The target is the sulfurtransferase-like selenium metabolism protein YedF, from Planctomycetota.

Target sequence: MARSCVESLGNKKRAAYTPDMSTLIVIKRTQLGEGDPALGQKVLGTFLRKAIAIDELTTIAFFNSGVQLTTAESPVLAELTMLEERGVDILPCGTCAEHYGITPAVGKISNMDDIIMEMNRATKIIDL

Starting antibody Fv, numbered sequentially along each chain: VH: EVTLKESGPALVKPTQTLTLTCTFSGFSFSTTVVRIGWIRQPPGKALEWLANINYKYVKFYNPSLKNRLTISKDTSKNQVVLTMTNMDPVDTATYYCARLSISEETVWGQGTMVTVSS VL: DIQMTQSPSSLSASVGDRVTITCLASEDIYEFLAWYQQKPGKAPKLLIYAADDLASGVPSRFSGSGSGTDYTLTISSLQPEDFATYYCQQFNPLLITFGGGTKVEIK

Backbone model:
Amino acid sequence: MARSCVESLGNKKRAAYTPDMSTLIVIKRTQLGEGDPALGQKVLGTFLRKAIAIDELTTIAFFNSGVQLTTAESPVLAELTMLEERGVDILPCGTCAEHYGITPAVGKISNMDDIIMEMNRATKIIDL
Amino acid sequence: EVTLKESGPALVKPTQTLTLTCTFSGFSFSTTVVRIGWIRQPPGKALEWLANINYKYVKFYNPSLKNRLTISKDTSKNQVVLTMTNMDPVDTATYYCARLSISEETVWGQGTMVTVSS
Amino acid sequence: DIQMTQSPSSLSASVGDRVTITCLASEDIYEFLAWYQQKPGKAPKLLIYAADDLASGVPSRFSGSGSGTDYTLTISSLQPEDFATYYCQQFNPLLITFGGGTKVEIK
């Protein structure tokens, strides 16, 4: 079971042995980077639409105001839905979700312990 | 194997409320990342989306029909139900339920024809 | 609400011809677009999702392209079994709109 990772992301190439490879994306706000919010939100949307091309992408974790991206009103709800359908785990932090009073429309409420476990497992972390 | 089947009345009188049930198998709504939706097609005309509901109970409705539509689900019965009020002869169509996907295959039911007439 | 304008509404072509069908969205839909094939009396069948990704079991003569507001379905060498009506469909964000359809007739 520890290796079913390749079949869901690759499109069929099984391997006799596949090292546990995973990429984690961390999102901490509703936009990409500091600056013009409208531009930052547009660029974040573009990133998420292209993110399926990232090798071994398994998880996107959300902290702080970034958890708002998982709601039904999110401007990137379609992008996150597509990623979740492709097997990417969408993990908004529970403390942050409680603070903002949000209910995720996509993904699964997580906590700091589980997100740190994902950080430990990741062989690559993309911090946005 | 994923399957979906529509059930409901074949004939409805104007002003009545239509209730359609989509019964599905081959996946569990509670354990699978899924969306179930309803699409209709009047004879000889284009497809028109009505509503969908996802595994987290988030609902979306066609804005032009929102006041007439209610979508719900019963996880214990593997069913999604659509209710459409104040039916009119222009609502005569084949009604499909579907397991919707953005990134992969959408699976359609066979459809059920609903005729609205006196 | 996003409008999808599909053209042409119908066309006739011979076996072996290259066929091109277009959809124009009223605003950017960020490649959240699918193409369906529908034969009389049947439910639609998915051909292309995410604008250019071929669905499982669909022949490679079908391809999709486009970005922004302009999207295209191409059949590189038309076959007799390709006689059907074709629809585009967008998701953005999770509201759905279909194009008006293109009927492809084989001469």
């Amino acid at each position: 079971m520890a290796r079913s990772c390749v079949e869901s992301l690759g499109n069929k190439k099984r391997a006799a042995y596949t090292p546990d490879m995973s990429t984690l994306i961390v999102i901490k706000r509703t936009q990409l980077g500091e600056g013009d919010p409208a531009l930052g939100q547009k660029v974040l949307g573009t990133f998420l639409r292209k993110a399926i091309a990232i090798d071994e992408l398994t998880t996107i974790a959300f902290f702080n105001s970034g958890v708002q991206l998982t709601t039904a009103e999110s401007p990137v709800l379609a992008e996150l839905t597509m990623l979740e359908e492709r097997g990417v785990d969408i993990l908004p932090c529970g403390t942050c979700a409680e603070h903002y009073g949000i209910t995720p429309a996509v993904g699964k409420i997580s906590n700091m312990d589980d997100i740190i476990m994902e950080m430990n497992r990741a062989t690559k972390i993309i911090d946005l | 194997e994923v399957t979906l089947k529509e059930s409901g009345p074949a004939l409805v009188k104007p002003t009545q409320t239509l209730t359609l049930t989509c019964t599905f198998s081959g996946f569990s709504f509670s354990t699978t990342v899924v969306r179930i939706g309803w699409i209709r097609q009047p004879p000889g005309k284009a497809l028109e989306w009505l509503a969908n509901i996802n595994y987290k109970y988030v609902k979306f409705y066609n804005p032009s029909l929102k006041n007439r539509l209610t979508i719900s689900k019963d996880t214990s019965k593997n069913q999604v139900v659509l209710t459409m009020t104040n039916m009119d002869p222009v609502d005569t169509a084949t009604y499909y339920c579907a397991r919707l996907s953005i990134s992969e295959e959408t699976v359609w039911g066979q459809g059920t024809m609903v005729t609205v007439s006196s | 609400d996003i409008q999808m304008t599909q053209s042409p509404s119908s066309l006739s072509a011979s076996v072996g011809d290259r066929v091109t069908i277009t959809c124009l969205a009223s605003e950017d839909i960020y490649e959240f677009l699918a193409w369906y094939q529908q034969k009389p009396g049947k439910a639609p069948k998915l051909l292309i999702y995410a604008a250019d990704d071929l669905a499982s079991g669909v022949p490679s003569r079908f391809s999709g392209s486009g970005s922004g507001t302009d999207y295209t379905l191409t059949i590189s060498s038309l076959q007799p079994e390709d006689f059907a009506t074709y629809y585009c469909q967008q998701f953005n964000p999770l509201l759905i709109t279909f194009g008006g359809g293109t009927k492809v007739e084989i001469k």

All structures and all effects of sequence changes here are inferred from computer predictions, not measured.

## Heavy V58Y with light F32R

Is predicted binding better after heavy V58Y and light F32R, or not? It is far worse, and the start remains our reference, the best design so far. Heavy V58 in CDR-H2 rests against target A105, while light F32 in CDR-L1 lies against target R49, A78, E79 and M82. The new design cannot be placed reliably on the target, so its contacts are unknown, and neither substitution can be blamed alone.

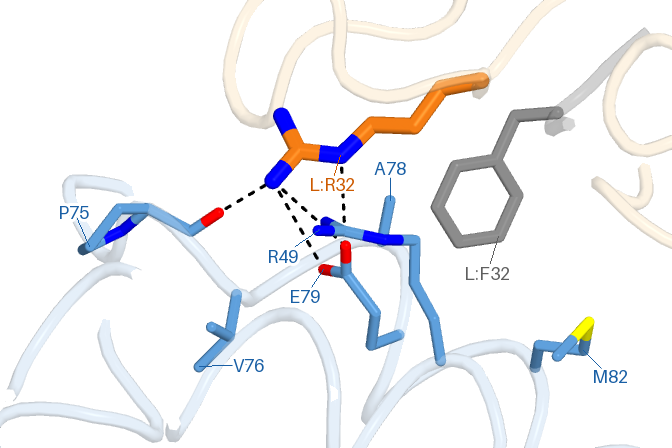
Light F32R near target R49, A78, E79 and M82, with the old side chain gray, the new one orange and target residues blue. Each close-up shows one of several predicted models, with close polar atoms joined by dashes; the discussion ignores those that don't recur across predictions.

## Heavy K56N

Would heavy K56N strengthen the grip on the target? Yes, predicted binding strengthens, and this design becomes the reference. The CDR-H2 lysine lies against target P104 and V106 and hydrogen-bonds to the G107 backbone. Asparagine only grazes that loop, and heavy N54 and Y55 lose their bonds to its backbone, so the contacts do not explain the gain.

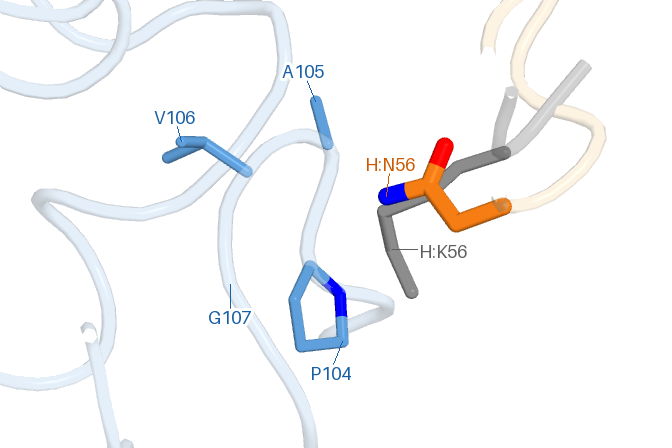
Heavy K56N beside target P104, A105, V106 and G107.

## Light Y49S

Any binding penalty from light Y49S? None is predicted, and no bonus either, so the reference stays. This framework tyrosine only brushes target R86, and serine makes no lasting contact, so there is probably little to lose. Contacts gained elsewhere, including heavy F60 against target L77, bring no net benefit.

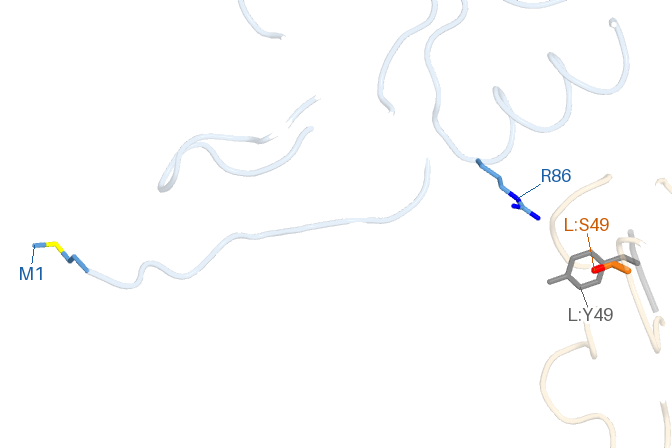
Light Y49S with target M1 and R86.

## Light L94S

Does light L94S compromise binding relative to the reference? No, it is a large predicted improvement, and we carry it forward with heavy K56N. The CDR-L3 leucine sits against target A72. Serine just skims A72 and L77, while heavy F60 now settles onto A72. One reading is that the smaller side chain makes room for that ring.

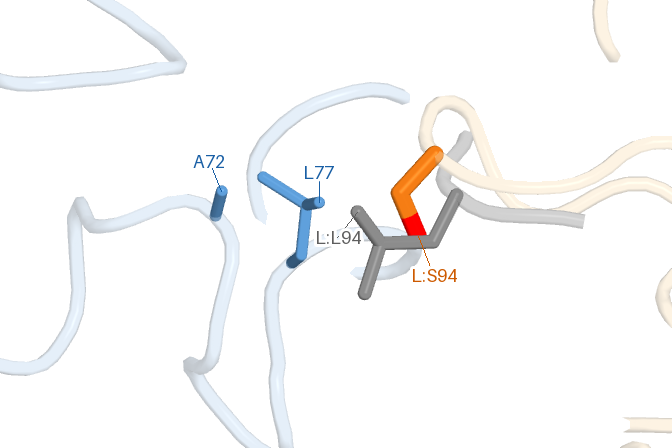
Light L94S near target A72 and L77.

## Light F32N

What is your best estimate: does light F32N strengthen, weaken or preserve binding? It weakens it, by this prediction, and we keep phenylalanine. The ring spans target R49, A78, E79 and M82, whereas asparagine hardly reaches A78 and E79. A small polar group seems a poor replacement for a broad face that can cover methionine and the carbon stems of charged side chains.

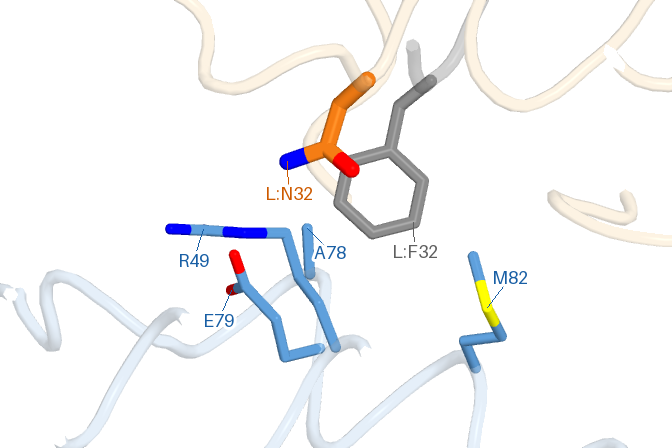
Light F32N with target R49, A78, E79 and M82.

## Heavy V33N

Does heavy V33N improve complementarity at the interface? No, computed binding is about unchanged, and the reference stands. Valine in CDR-H1 leans on target E84, and so does asparagine. Its amide could donate a hydrogen bond to glutamate, but none appears.

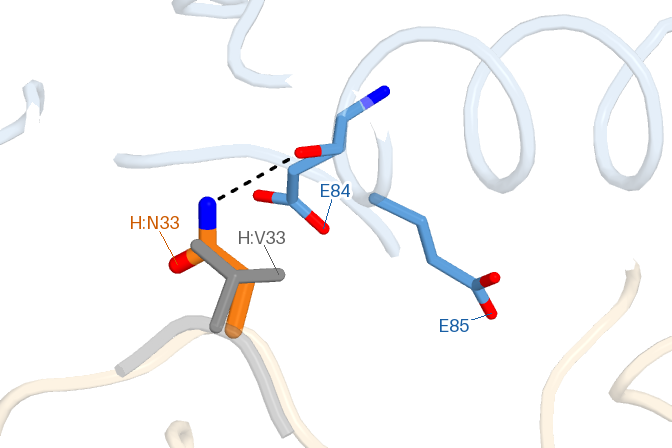
Heavy V33N beside target E84 and E85.

## Light P93N

Is binding better after light P93N, or not? It is predicted to be worse, so proline stays. Its ring in CDR-L3 fits against target L77, A78 and T81, while asparagine holds no stable contact. Losing this nonpolar fit, and perhaps proline's stiffening of the loop, seems to outweigh new contacts from heavy N56 and F60 to target A105 and L77.

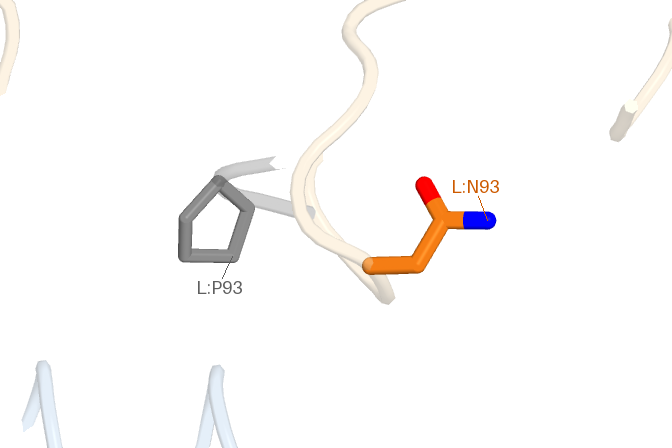
Light P93N, with the old binder laid onto the new pose and no target residue near enough to draw.

## Heavy V33T

Would heavy V33T tighten the hold on the target? No, modelled binding stays roughly where it was, and we keep valine. Threonine has nearly the same branched shape and meets target E84 as valine does. Its hydroxyl brings no evident advantage.

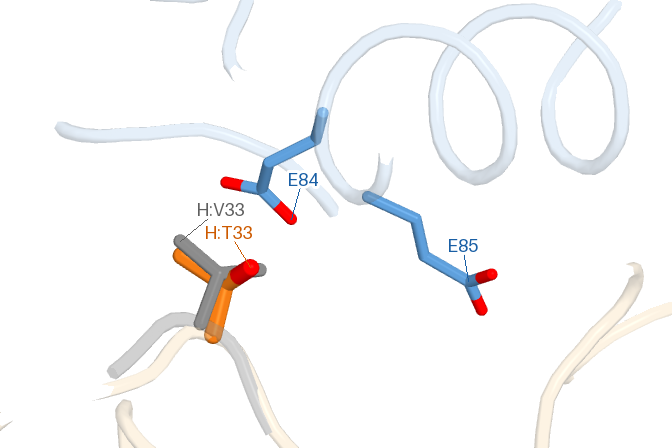
Heavy V33T beside target E84 and E85.

## Heavy V33A

Is there a binding penalty from heavy V33A? Neither a penalty nor a bonus is predicted, and the reference holds. Even alanine's methyl group keeps the contact with target E84, which suggests that valine's branches contribute little.

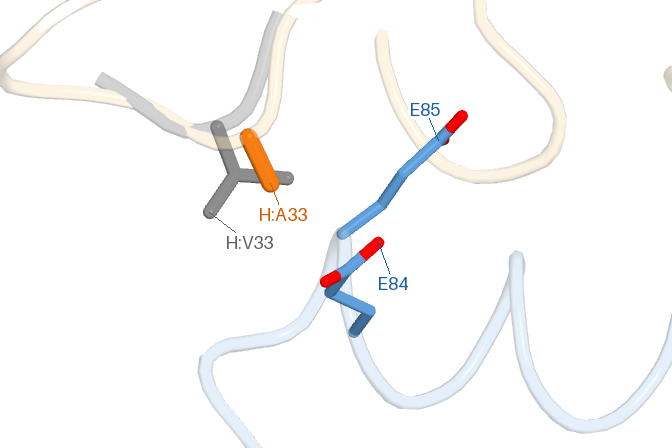
Heavy V33A beside target E84 and E85.

## Heavy F60Y

Does heavy F60Y compromise binding? Yes, in the prediction it does, so it is set aside. The CDR-H2 phenylalanine rests on target A72, but tyrosine makes only glancing contact with A72, L77 and A105. The added hydroxyl may be hard to accommodate among nonpolar side chains that cannot replace its bonds to water.

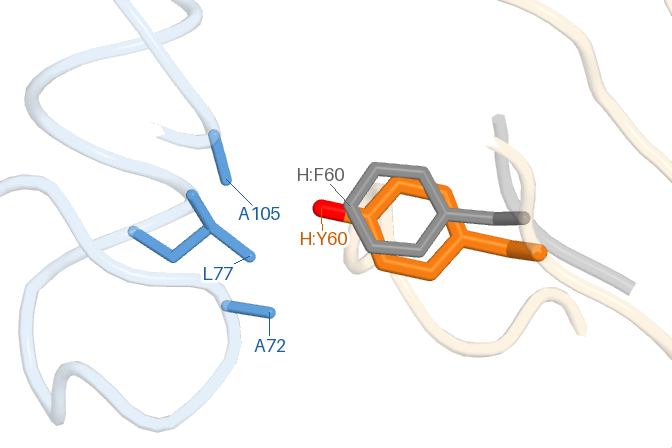
Heavy F60Y among target A72, L77 and A105.

## Heavy R35V with light I29V

Would you expect heavy R35V with light I29V to strengthen, weaken or preserve binding? The pair weakens it, by this estimate, and is dropped. Heavy R35 in CDR-H1 forms a salt bridge with target E85, while valine there has no steady partner. Light position 29 in CDR-L1 has none before or after. Heavy N54, Y55 and F60 gain contacts without rescuing the design, and this pair alone cannot tell us which substitution is costly.

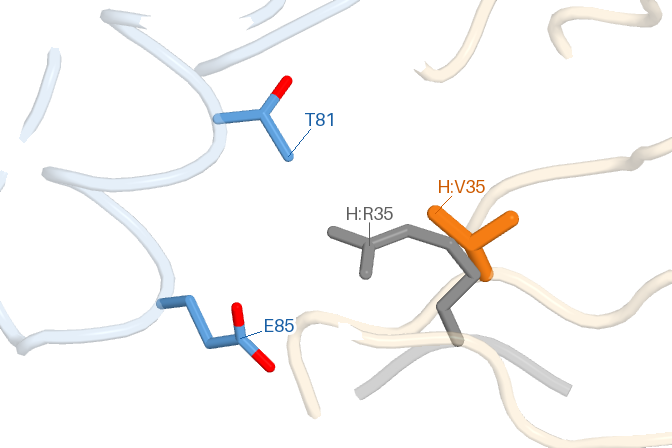
Heavy R35V with target T81 and E85.

## Light F32E

Does light F32E improve the fit to the target? No, predicted binding becomes far worse, and the reference stays. Glutamate keeps target M82 and forms a salt bridge with R86, but gives up R49, A78 and E79. The pose shifts, and heavy N56, F60 and S101 lose contacts with target G107, A72 and E85, respectively. A new charge pair apparently cannot replace the aromatic face.

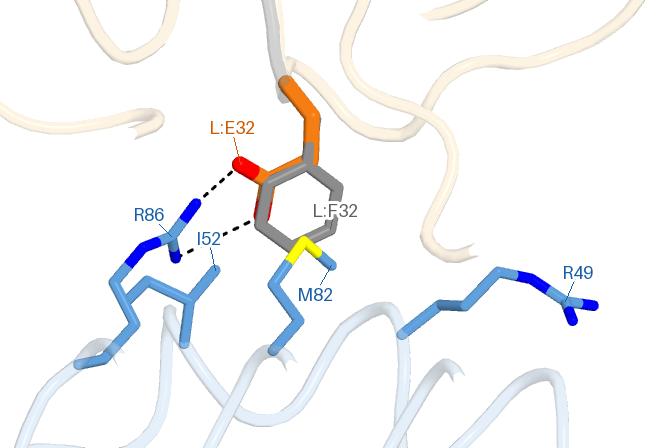
Light F32E near target R49, I52, M82 and R86, with the old binder laid onto the new pose.

## Heavy Y55N

Is binding better after heavy Y55N, or not? It is predicted to be about the same, so tyrosine stays. This CDR-H2 residue hydrogen-bonds to target E84 and lies against E84 and K108. Asparagine keeps none of this, so the contacts do not explain why the change costs so little.

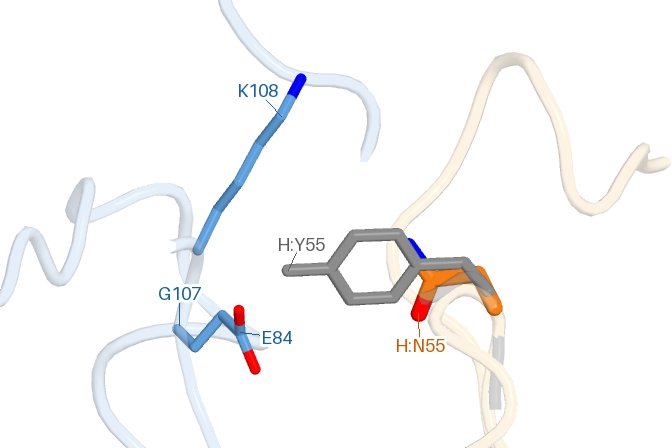
Heavy Y55N with target E84, G107 and K108.

## Heavy R35I with heavy Y57N

Would heavy R35I with heavy Y57N strengthen the grip? Yes, predicted binding strengthens, and both join the reference. Isoleucine gives up the salt bridge to target E85 and only brushes T81, while position 57 in CDR-H2 has no stable contact either way. Meanwhile heavy N54, Y55 and N56 gain hydrogen bonds to the target backbone at A105, G107 and P104, respectively. CDR-H2 may be seated better, though neither substitution can take the credit alone.

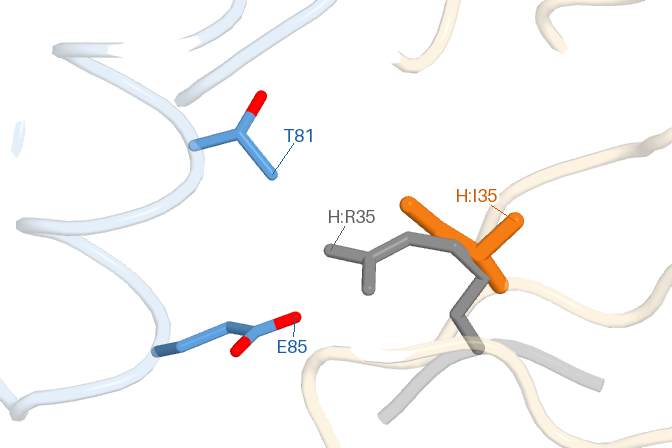
Heavy R35I with target T81 and E85.

## Heavy V33A with light I29V

Any penalty from heavy V33A with light I29V? None in computed binding, and no bonus, so neither is kept. Alanine again preserves the contact with target E84, and light position 29 still has no steady partner. An added hydrogen bond from heavy S103 to target E85 makes no clear difference.

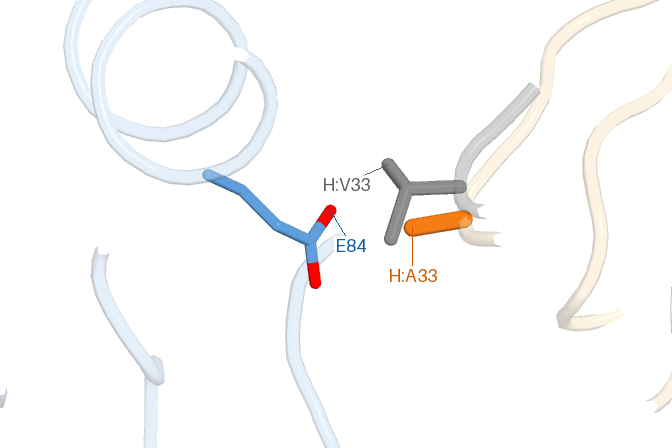
Heavy V33A beside target E84.

## Heavy I35L with light Y30G

Do heavy I35L and light Y30G compromise binding? No, the prediction roughly matches the reference, which we retain. Leucine loses isoleucine's faint touch on target T81. Light Y30 in CDR-L1 lies against target R49, which glycine scarcely reaches. Both contacts look dispensable, unless the substitutions offset each other.

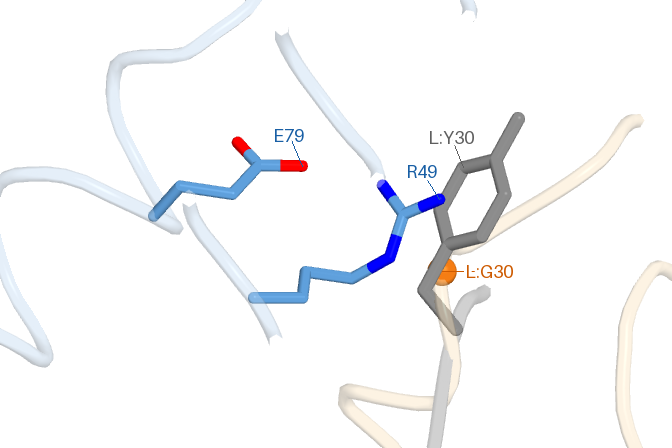
Light Y30G with target R49 and E79.

## Heavy F60V

What is your estimate for heavy F60V: stronger, weaker or preserved binding? Weaker, by this prediction, so phenylalanine stays. Its ring covers target A72 and L77, while valine only grazes A72. Light S94 gains a hydrogen bond to the target backbone at A72, and heavy N56 loses one at A105. Valine is nonpolar but probably too short to fill the space.

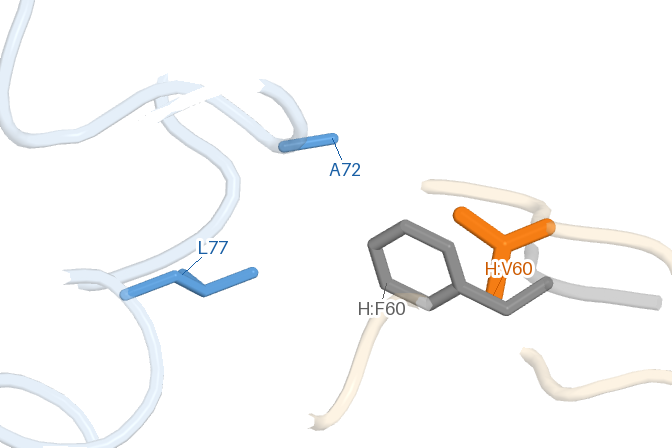
Heavy F60V near target A72 and L77.

## What this target wants

The best design overall carries heavy R35I, K56N and Y57N with light L94S. It is predicted to bind far better than the start, and its interface is modelled with confidence.

Final sequence: VH: EVTLKESGPALVKPTQTLTLTCTFSGFSFSTTVVIIGWIRQPPGKALEWLANINYNNVKFYNPSLKNRLTISKDTSKNQVVLTMTNMDPVDTATYYCARLSISEETVWGQGTMVTVSS VL: DIQMTQSPSSLSASVGDRVTITCLASEDIYEFLAWYQQKPGKAPKLLIYAADDLASGVPSRFSGSGSGTDYTLTISSLQPEDFATYYCQQFNPSLITFGGGTKVEIK

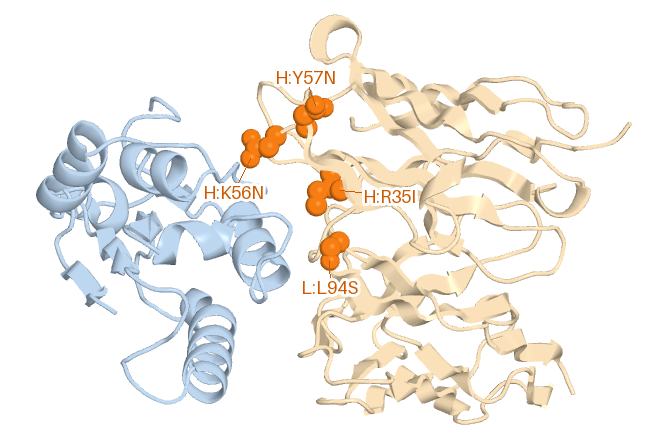
The final complex, with the target pale blue, the binder pale orange and side chains that differ from the start as orange spheres.

The predictions favor nonpolar rings on and around the target helix that runs through L77 to E85. Light F32 covers target R49, A78, E79 and M82, light P93 meets L77, A78 and T81, and heavy F60 covers A72 and L77. Every replacement tried at these positions fares worse. Nearby, at light 94, small serine is strongly favored over leucine.

Polar contacts complete the modelled interface. Heavy N54, Y55 and N56 hydrogen-bond to the backbone of the target loop from P104 to G107, with asparagine favored over lysine at heavy 56. In CDR-H3, heavy S101 and the backbones of I102 and S103 bond to target E85, and I102 lies against target T81 and M82, though no substitution tests these positions.

Heavy 33 accepts several small side chains, and the tyrosines at heavy 55 and light 30 appear replaceable. A salt bridge from heavy 35 is not required, at least with isoleucine there and asparagine at heavy 57. What the predictions advise against is a polar or charged residue at light 32, asparagine for proline at light 93, and either an added hydroxyl or a shorter side chain at heavy 60.